# Mutating a minibinder against a Sandarakinorhabdus globin

The target is a globin from Sandarakinorhabdus sp., or possibly one domain of it.

Target sequence: MTHRDALEASLELAIARNGDPQPAIYARLFALHPAMEAEFWRDTSGRIRGEMLARSFEMLPDLAAPHAPDGGQEIQGWGGAFLSTEAVTHEAYGIPRRVFADFLPIVAAVIRDSCGAGFTPAMAAAWNTVLARGLAVLAGLPMR

Starting binder: RSRFFFFLFYRGSSVSKEQYEQLAKLDPEERRALVDEWAAEFREELEGDDEFSPEEVEFLIDVFRIHREYALYLLQ

This is the structural model for those sequences.
Amino acid sequence: MTHRDALEASLELAIARNGDPQPAIYARLFALHPAMEAEFWRDTSGRIRGEMLARSFEMLPDLAAPHAPDGGQEIQGWGGAFLSTEAVTHEAYGIPRRVFADFLPIVAAVIRDSCGAGFTPAMAAAWNTVLARGLAVLAGLPMR
Amino acid sequence: RSRFFFFLFYRGSSVSKEQYEQLAKLDPEERRALVDEWAAEFREELEGDDEFSPEEVEFLIDVFRIHREYALYLLQ
């Protein structure tokens, strides 16, 4: 089972057992960063928050997958590029990288908790790999 | 300002996989032209939607462009 397969399986299982993870994810984010909640004043229905989470679920399997063997080239896979562009854009609008970097670990924790006893060692390894890759992408960004 | 912060998460703002792969196949001058074309198309979509005020449209266009400017940087 690849990291991509295990990660996708964890997302499917979490939703099957516990439904939409959005409320739990943003509750943790706002508990960790209370000032962030005011930033969502316009998002009364939660739709925009849902869009960010949906984008993350599209990106995570790509980040988990092996990329082309041309590794010394400057071509990043889309998952890494997505994370880079989102981080830079958030920073441009006042979200420190430290705060931005907390989002995916929170998602991972909620997915693990929602899977419960169904969260396998393969799923844990996949999430650890993806989070480590995400951290490496963020560490490689220009200082600013 | 932070009054439009949540638009950072609007689904049209981020660089899609398809867009990134299209840009990767092009020369730098062609990449710029394609981003300009996409920005014009995105504006038409937003202006056709009565949910967004003119100020919100301008913010979304700015966010759209910042995402793609950095993608162009990554592809250099």
């Amino acid at each position: 089972m690849t990291h991509r397969d295990a990660l996708e399986a964890s997302l499917e299982l979490a939703i099957a057992r516990n439904g939409d993870p959005q409320p739990a994810i943003y509750a943790r984010l706002f508990a960790l960063h209370p000032a962030m909640e005011a930033e969502f004043w316009r998002d009364t229905s939660g739709r925009i928050r849902g869009e960010m989470l949906a984008r993350s679920f599209e990106m995570l399997p790509d980040l988990a997958a092996p990329h082309a063997p041309d590794g010394g080239q400057e071509i990043q896979g889309w998952g890494g590029a997505f994370l880079s562009t989102e981080a830079v854009t958030h920073e441009a609008y006042g979200i420190p990288r430290r705060v931005f970097a907390d989002f995916l670990p929170i998602v991972a924790a909620v997915i693990r908790d929602s899977c419960g006893a169904g969260f396998t060692p393969a799923m844990a390894a996949a999430w650890n790999t993806v989070l480590a890759r995400g951290l490496a992408v963020l560490a490689g960004l220009p200082m600013r | 300002r932070s009054r439009f912060f949540f638009f950072l998460f609007y689904r049209g703002s981020s660089v899609s996989k398809e867009q990134y792969e299209q840009l990767a196949k092009l020369d730098p001058e062609e990449r710029r032209a394609l981003v300009d074309e996409w920005a014009a198309e995105f504006r038409e979509e937003l202006e056709g939607d009565d949910e967004f005020s003119p100020e919100e449209v301008e913010f979304l266009i700015d966010v759209f462009r910042i995402h793609r400017e950095y993608a162009l940087y990554l592809l250099q």

All structures and outcomes here are computer predictions, not measurements.

## The first helix and its neighboring loops

The first candidate changes the binder by Phe9→Val/Arg11→Tyr/Phe59→Trp. Phe9 lies against target Phe40, Ile48, Met52 and His90, Arg11 pairs with target Glu51, and Phe59 rests on target Tyr93. The combination is predicted to be neutral, so the start remains the working design. Val9 keeps only Met52, Tyr11 grazes target Arg47, and Trp59 finds no stable partner, losses that leave the unchanged outcome unexplained.

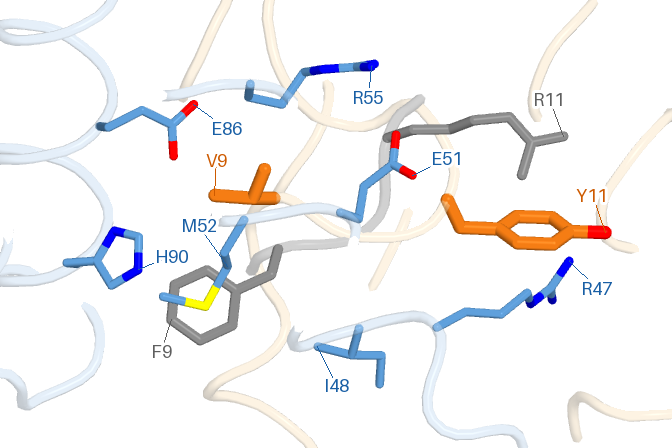
Phe9→Val and Arg11→Tyr, with old side chains gray, new ones orange, and target residues including Ile48, Glu51 and Met52 blue. Here and below, any dashes link polar atoms that lie close in one sampled model; the description keeps to bonds found in a majority of the models.

Next comes Arg3→Trp/Tyr20→Phe. Arg3 makes a backbone hydrogen bond to target Trp41, while Tyr20, in helix 2, touches target Trp78 and Ala81 and bonds to the Gln76 backbone. Predicted affinity decreases. Trp3 gains packing around target Met36 and Ile95, but Phe20 has no hydroxyl for Gln76, and two binder hydrogen bonds to target Arg55 disappear. The polar losses may outweigh the added surface.

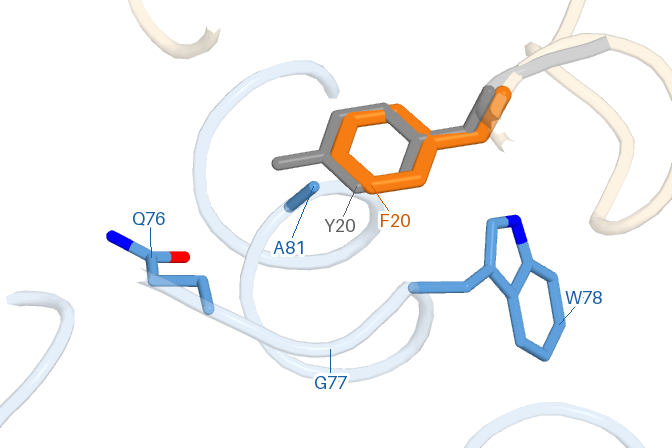
Tyr20→Phe beside target Gln76, Trp78 and Ala81.

## Helix 4 and the surrounding contacts

In His67→Arg/Tyr70→Glu/Ala71→Leu, all three sites face the target helix bearing Thr85. His67 hydrogen-bonds to its Glu86, Tyr70 covers Ser84, Thr85, Val88 and nearby Leu141, and Ala71 brushes Thr85. This candidate is predicted to bind better and becomes the working design. Arg67 forms a salt bridge with Glu86 and a hydrogen bond to target Thr89, Glu70 retains Thr85 and Val88, and Leu71 makes only light contact. The charge pair is a plausible contributor, though it is not tested alone.

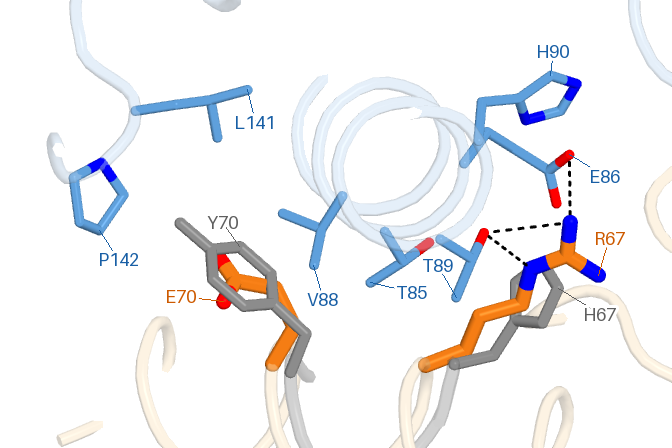
Tyr70→Glu and His67→Arg facing target Thr85, Glu86, Val88 and Thr89.

Phe9→Ala/Val15→Leu/Val63→Phe alters the ring beside target Phe40 and Ile48, a loop valine touching target Trp78 and Thr85, and a valine on target Tyr93. The set is predicted to be deleterious. Ala9 reaches only target Met52, Leu15 trades Thr85 for other contacts, and Phe63 meets Tyr93 while binder Phe59 loses it. Crowding is possible, and since Val9 was tolerated with similarly little contact, the missing ring need not be the whole cause.

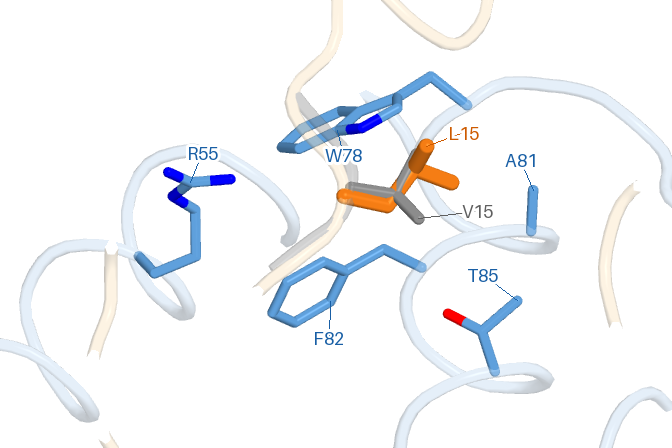
Val15→Leu among target Arg55, Trp78, Ala81 and Thr85.

Charges go in with Ser16→Arg/Glu56→Lys/Ile66→Glu. Ser16 has a backbone bond to target Trp78, Glu56 skims target Arg42, and Ile66 sits on target Thr89 and Tyr93. Predicted affinity falls sharply. Arg16 presses against the like-charged target Arg55, Lys56 has no lasting contact, and Glu66 leaves Tyr93. Repulsion and lost hydrophobic packing could both contribute.

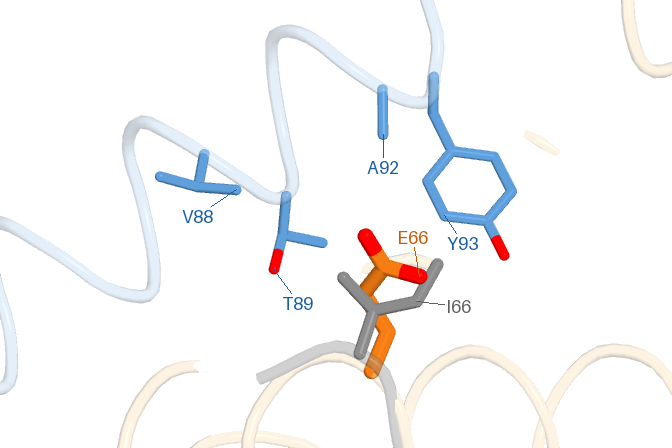
Ile66→Glu near target Thr89, Ala92 and Tyr93.

Lys25→Ala/Val63→Ala trims a helix 2 lysine that stays clear of the target and the valine against target Tyr93. The pair is predicted to be advantageous and is carried forward. Ala25 remains out of contact, Ala63 only brushes Tyr93, and binder Asp62 now hydrogen-bonds to that tyrosine. A smaller side chain may let the ring settle, or the alanines may simply stabilize their helices.

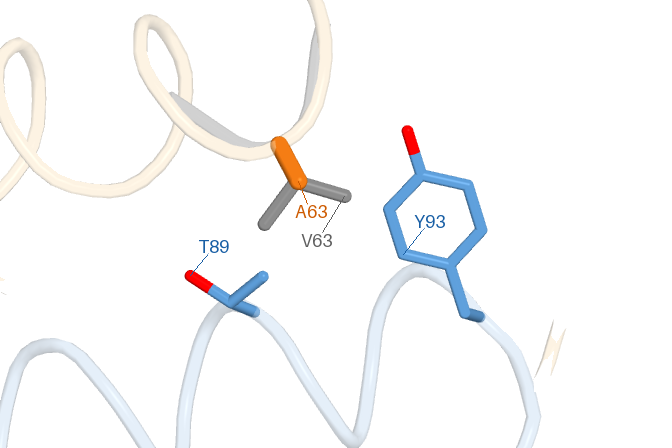
Val63→Ala opposite target Thr89 and Tyr93.

Ser13→Ala/Glu56→Asp/Glu69→Gly involves three binder residues with no stable target contact. This candidate is predicted to bind worse. The replacements make no contacts either, but binder Arg11 loses a salt bridge to target Glu58. The effect is probably indirect, perhaps through glycine loosening helix 4.

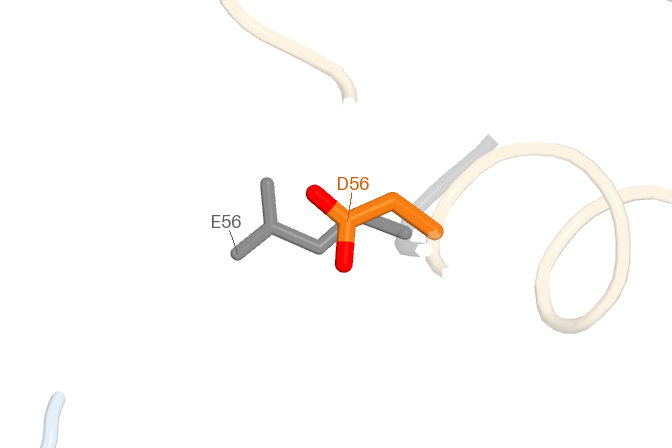
Glu56→Asp, with no target residue near enough to show.

## Around target Trp78, Arg55 and Phe40

Two large rings enter with Val15→Trp/Lys17→Trp. Val15 makes backbone bonds to target Arg55 and Trp78, and Lys17 lies along Trp78 while pairing with target Asp62. The change is predicted to be severely damaging. Trp15 spreads over target Trp78, Ala81, Phe82 and Thr85 but loses both backbone bonds, and Trp17 gives up the salt bridge. The added bulk probably disturbs the loop's fit.

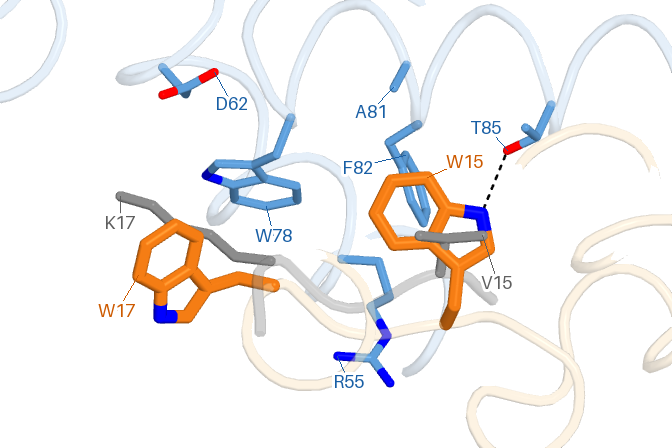
Val15→Trp and Lys17→Trp around target Arg55, Asp62 and Trp78.

Phe5→Leu/Lys17→Arg/Glu70→Gly replaces a ring touching target Glu39, Phe40 and Ile95, the lysine paired with target Asp62, and the glutamate over target Thr85 and Val88. Binding is predicted to weaken. Leu5 keeps only Glu39, and Gly70 hardly reaches Thr85. Arg17 preserves the salt bridge but approaches target Arg4. Reduced packing at both ends of the interface is a likely cost.

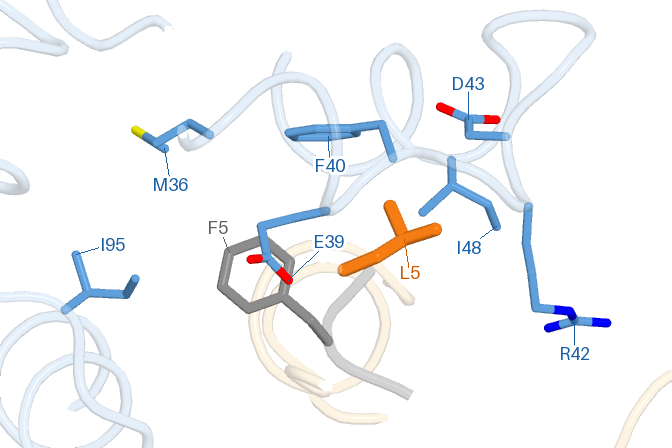
Phe5→Leu beside target Glu39, Phe40 and Ile95.

Both arginines in Arg11→Glu/Arg67→Leu hold salt bridges, to target Glu58 and Glu86 respectively. The substitutions are predicted to be deleterious. Glu11 pairs with target Arg55 but sits near the like-charged target Glu51, and Leu67 touches only target Thr85. With one charge conflict exchanged for another at position 11, losing the Glu86 bridge may matter more.

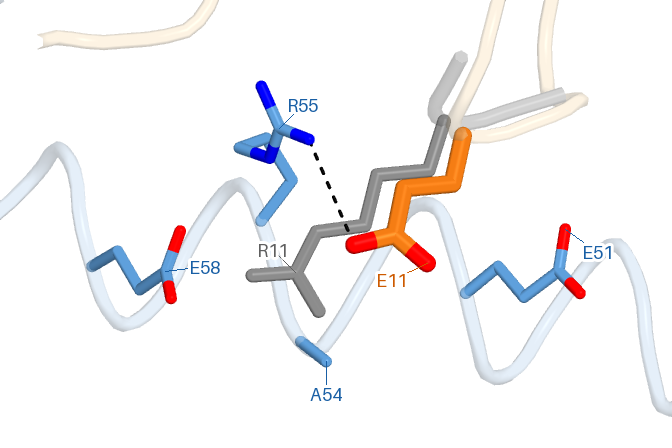
Arg11→Glu among target Glu51, Arg55 and Glu58.

## From target Arg42 and Ile48 across to Tyr93

In Phe7→Leu/Glu51→Met/Glu56→Asp, binder Phe7 grazes target Ile48, binder Glu51 pairs with target Arg47, and Glu56 is unengaged. Predicted affinity increases, making this the working design. Leu7 has no firm contact, Met51 settles on Ile48, Asp56 bridges to target Arg42, and binder Phe9 gains target Arg49. Covering hydrophobic Ile48 may be worth more than the old charge pair. Asp56 made no bridge in its earlier appearance, so its role seems to depend on context.

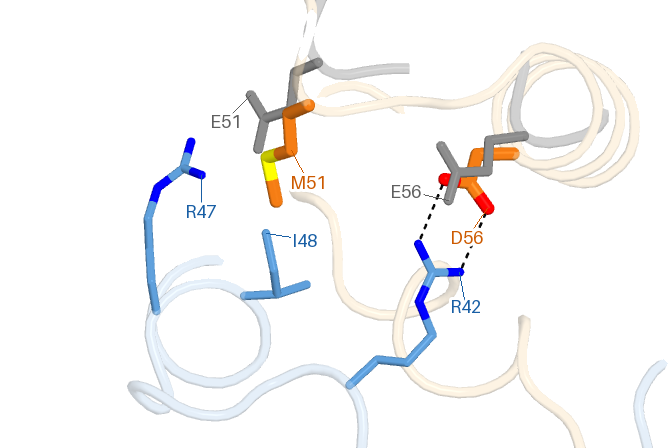
Glu51→Met and Glu56→Asp near target Arg42, Arg47 and Ile48.

Leu8→Pro/Ile66→Val/Glu70→Val changes two residues that contact target Tyr93, plus the glutamate over target Thr85 and Val88. The candidate is predicted to bind much worse. Pro8 still touches Tyr93, Val66 does not, and Val70 adds target Ser84. Proline probably distorts helix 1, as suggested by binder Phe5 and Phe9 losing target Met36 and Tyr26.

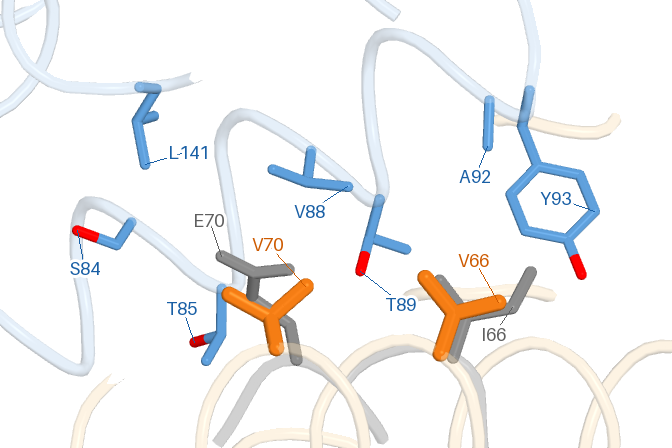
Glu70→Val and Ile66→Val along target Thr85, Val88, Thr89 and Tyr93.

With Arg3→Tyr/Lys17→Leu/Ala63→Thr, the contacts at stake are a backbone bond to target Arg42, the salt bridge to target Asp62, and a light touch on target Thr89 and Tyr93. The trio is predicted to be tolerated, with no gain, and is not kept. Tyr3 lies on target Trp41 and Arg42, Leu17 retains target Trp78, and Thr63 sits more firmly on Thr89 and Tyr93. New packing may offset the polar losses.

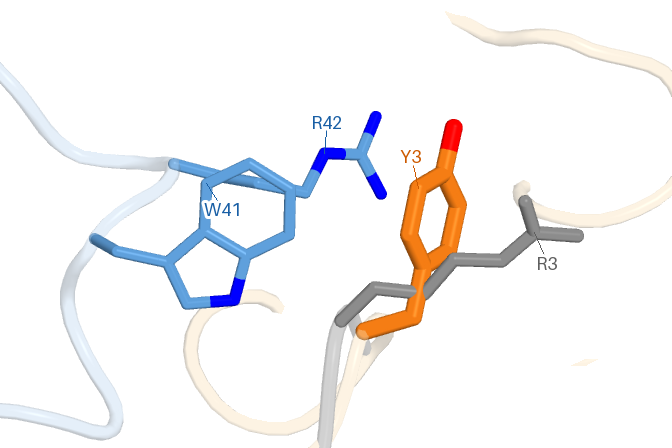
Arg3→Tyr beside target Trp41 and Arg42.

Phe9→Ile/Glu70→Ala/Leu74→Asn follows. Phe9 now contacts target Tyr26, Phe40, Ile48, Arg49 and Met52, Glu70 covers target Thr85 and Val88, and Leu74 meets target Ala81 and Ser84. Predicted affinity drops steeply. Ile9 misses Tyr26, Arg49 and a backbone bond to Met52, Ala70 leaves Val88, and Asn74 trades packing for a hydrogen bond to Ser84. Thinning both patches together probably explains the drop.

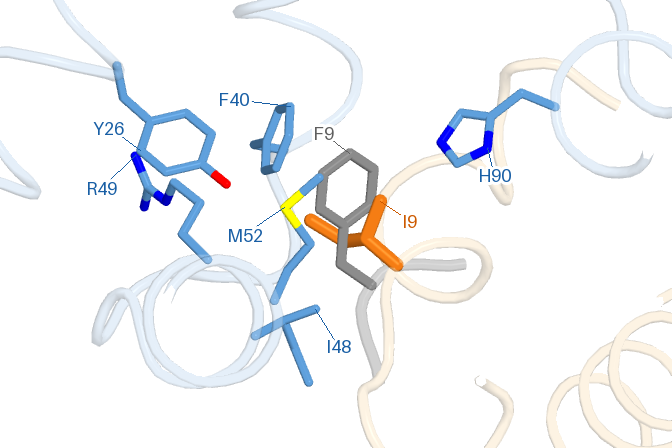
Phe9→Ile among target Tyr26, Phe40, Ile48 and Met52.

In Ser2→Ala/Tyr20→Arg/Ile66→Pro, Ser2 has a backbone bond to target Glu39, Tyr20 lies on target Gly77, Trp78 and Ala81, and Ile66 rests on target Thr89 and Tyr93. These mutations are predicted to be highly damaging. No reliable bound arrangement emerges, so new contacts cannot be described. Proline inside helix 4 and a charge on the Trp78 patch are both reasonable suspects.

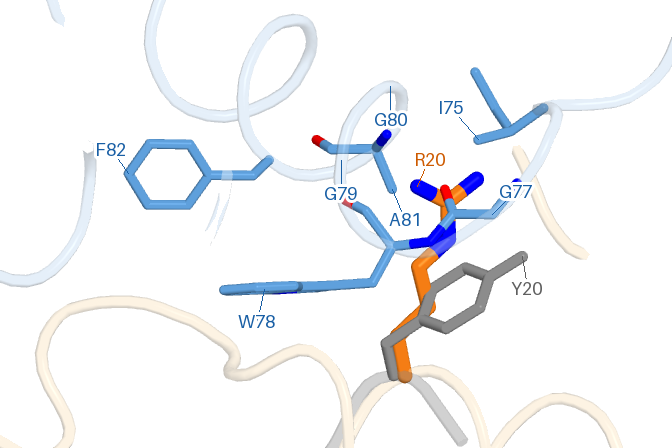
Tyr20→Arg, overlaid on the working design's pose, near target Gly77, Trp78 and Ala81.

## The binder's N-terminal segment and its partners

Arg3→Tyr/Ser16→Tyr revisits the arginine bonded to target Arg42 and changes a serine that skims target Arg55 and Trp78. The pair is predicted to bind far worse. Tyr3 again lies on target Trp41 and Arg42, Tyr16 barely reaches Trp78, and binder Phe6 and Phe9 shed contacts. Because Tyr3 was tolerated in other company, suspicion falls on bulk at position 16, which Arg16 also introduced.

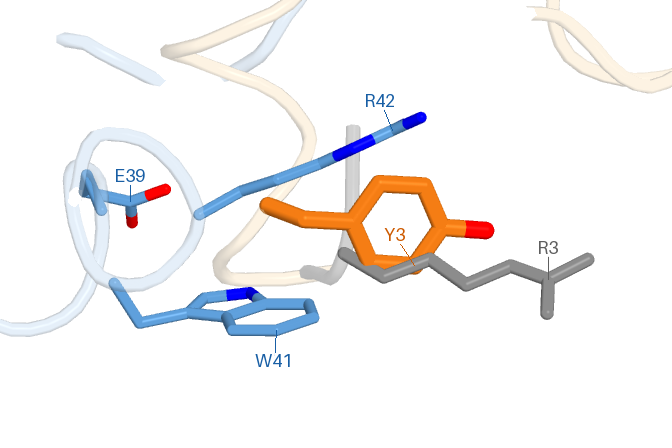
Arg3→Tyr with target Glu39, Trp41 and Arg42.

Phe9→Met/Met51→Ile/Arg67→Ala replaces two residues against target Ile48 and the arginine paired with target Glu86. A large decrease in affinity is predicted. The binder shifts position, Met9 and Ala67 make only glancing contacts, Ile51 makes no steady one, and binder Phe6 loses target Phe40 and Asp43. Weakening separate anchors together likely lets the binder slide.

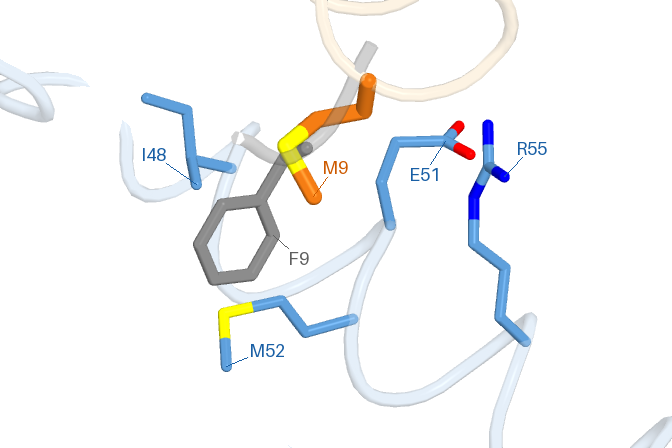
Phe9→Met, with the earlier binder overlaid on the new pose, near target Ile48, Glu51, Met52 and Arg55.

Phe6→Tyr/Ile66→Leu makes conservative changes to the ring among target Phe40, Arg42, Asp43 and Ile48 and the isoleucine on target Thr89 and Tyr93. The result is predicted to be deleterious. Tyr6 keeps the same neighbors, whereas Leu66 loses Tyr93, as Val66 and Glu66 did. That recurring loss suggests isoleucine's shape matters, though the added hydroxyl could also carry a cost.

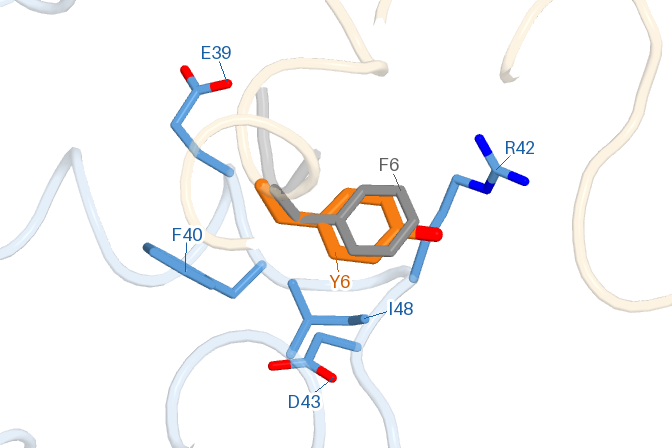
Phe6→Tyr among target Phe40, Arg42, Asp43 and Ile48.

## What the target wants

The best design carries Phe7→Leu/Lys25→Ala/Glu51→Met/Glu56→Asp/Val63→Ala/His67→Arg/Tyr70→Glu/Ala71→Leu. It is predicted to bind far better than the start, with a confidently modelled interface.

Final binder: RSRFFFLLFYRGSSVSKEQYEQLAALDPEERRALVDEWAAEFREELEGDDMFSPEDVEFLIDAFRIRREELLYLLQ

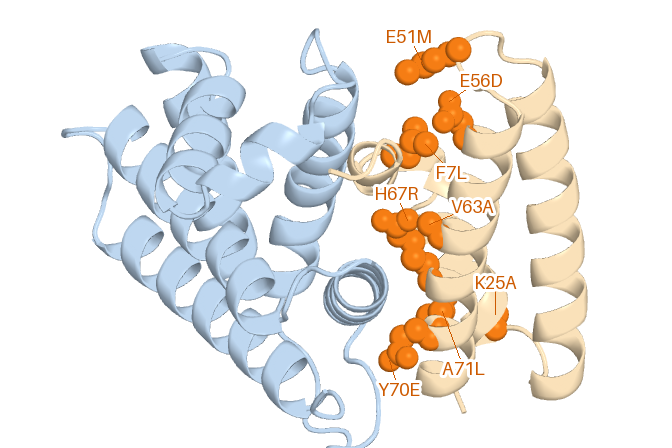
The final complex, with the target pale blue, the binder pale orange and the mutated side chains as orange spheres.

Because mutations came in groups, individual preferences remain inferences. The predictions favor phenylalanines at binder positions 5, 6 and 9 against the target's hydrophobic patch around Phe40, Ile48 and Met52, with Met51 also covering Ile48. Val9 was tolerated once, but every other candidate replacing Phe9 fared worse.

Along helix 4, they favor a small residue at 63, isoleucine at 66 against target Thr89 and Tyr93, arginine at 67 for target Glu86, and enough side chain at 70 and 74 to reach target Val88 and Ala81. Near target Trp78, they favor compact residues at 15 and 16 and tyrosine at 20. Binder Arg11, Lys17 and Asp56 complement target Glu58, Asp62 and Arg42, although the first two could be replaced in neutral combinations.

The predictions disfavor proline or glycine within the contacting helices, bulk at 15 and 16, a positive charge at 16 beside target Arg55, and thinning several anchors at once.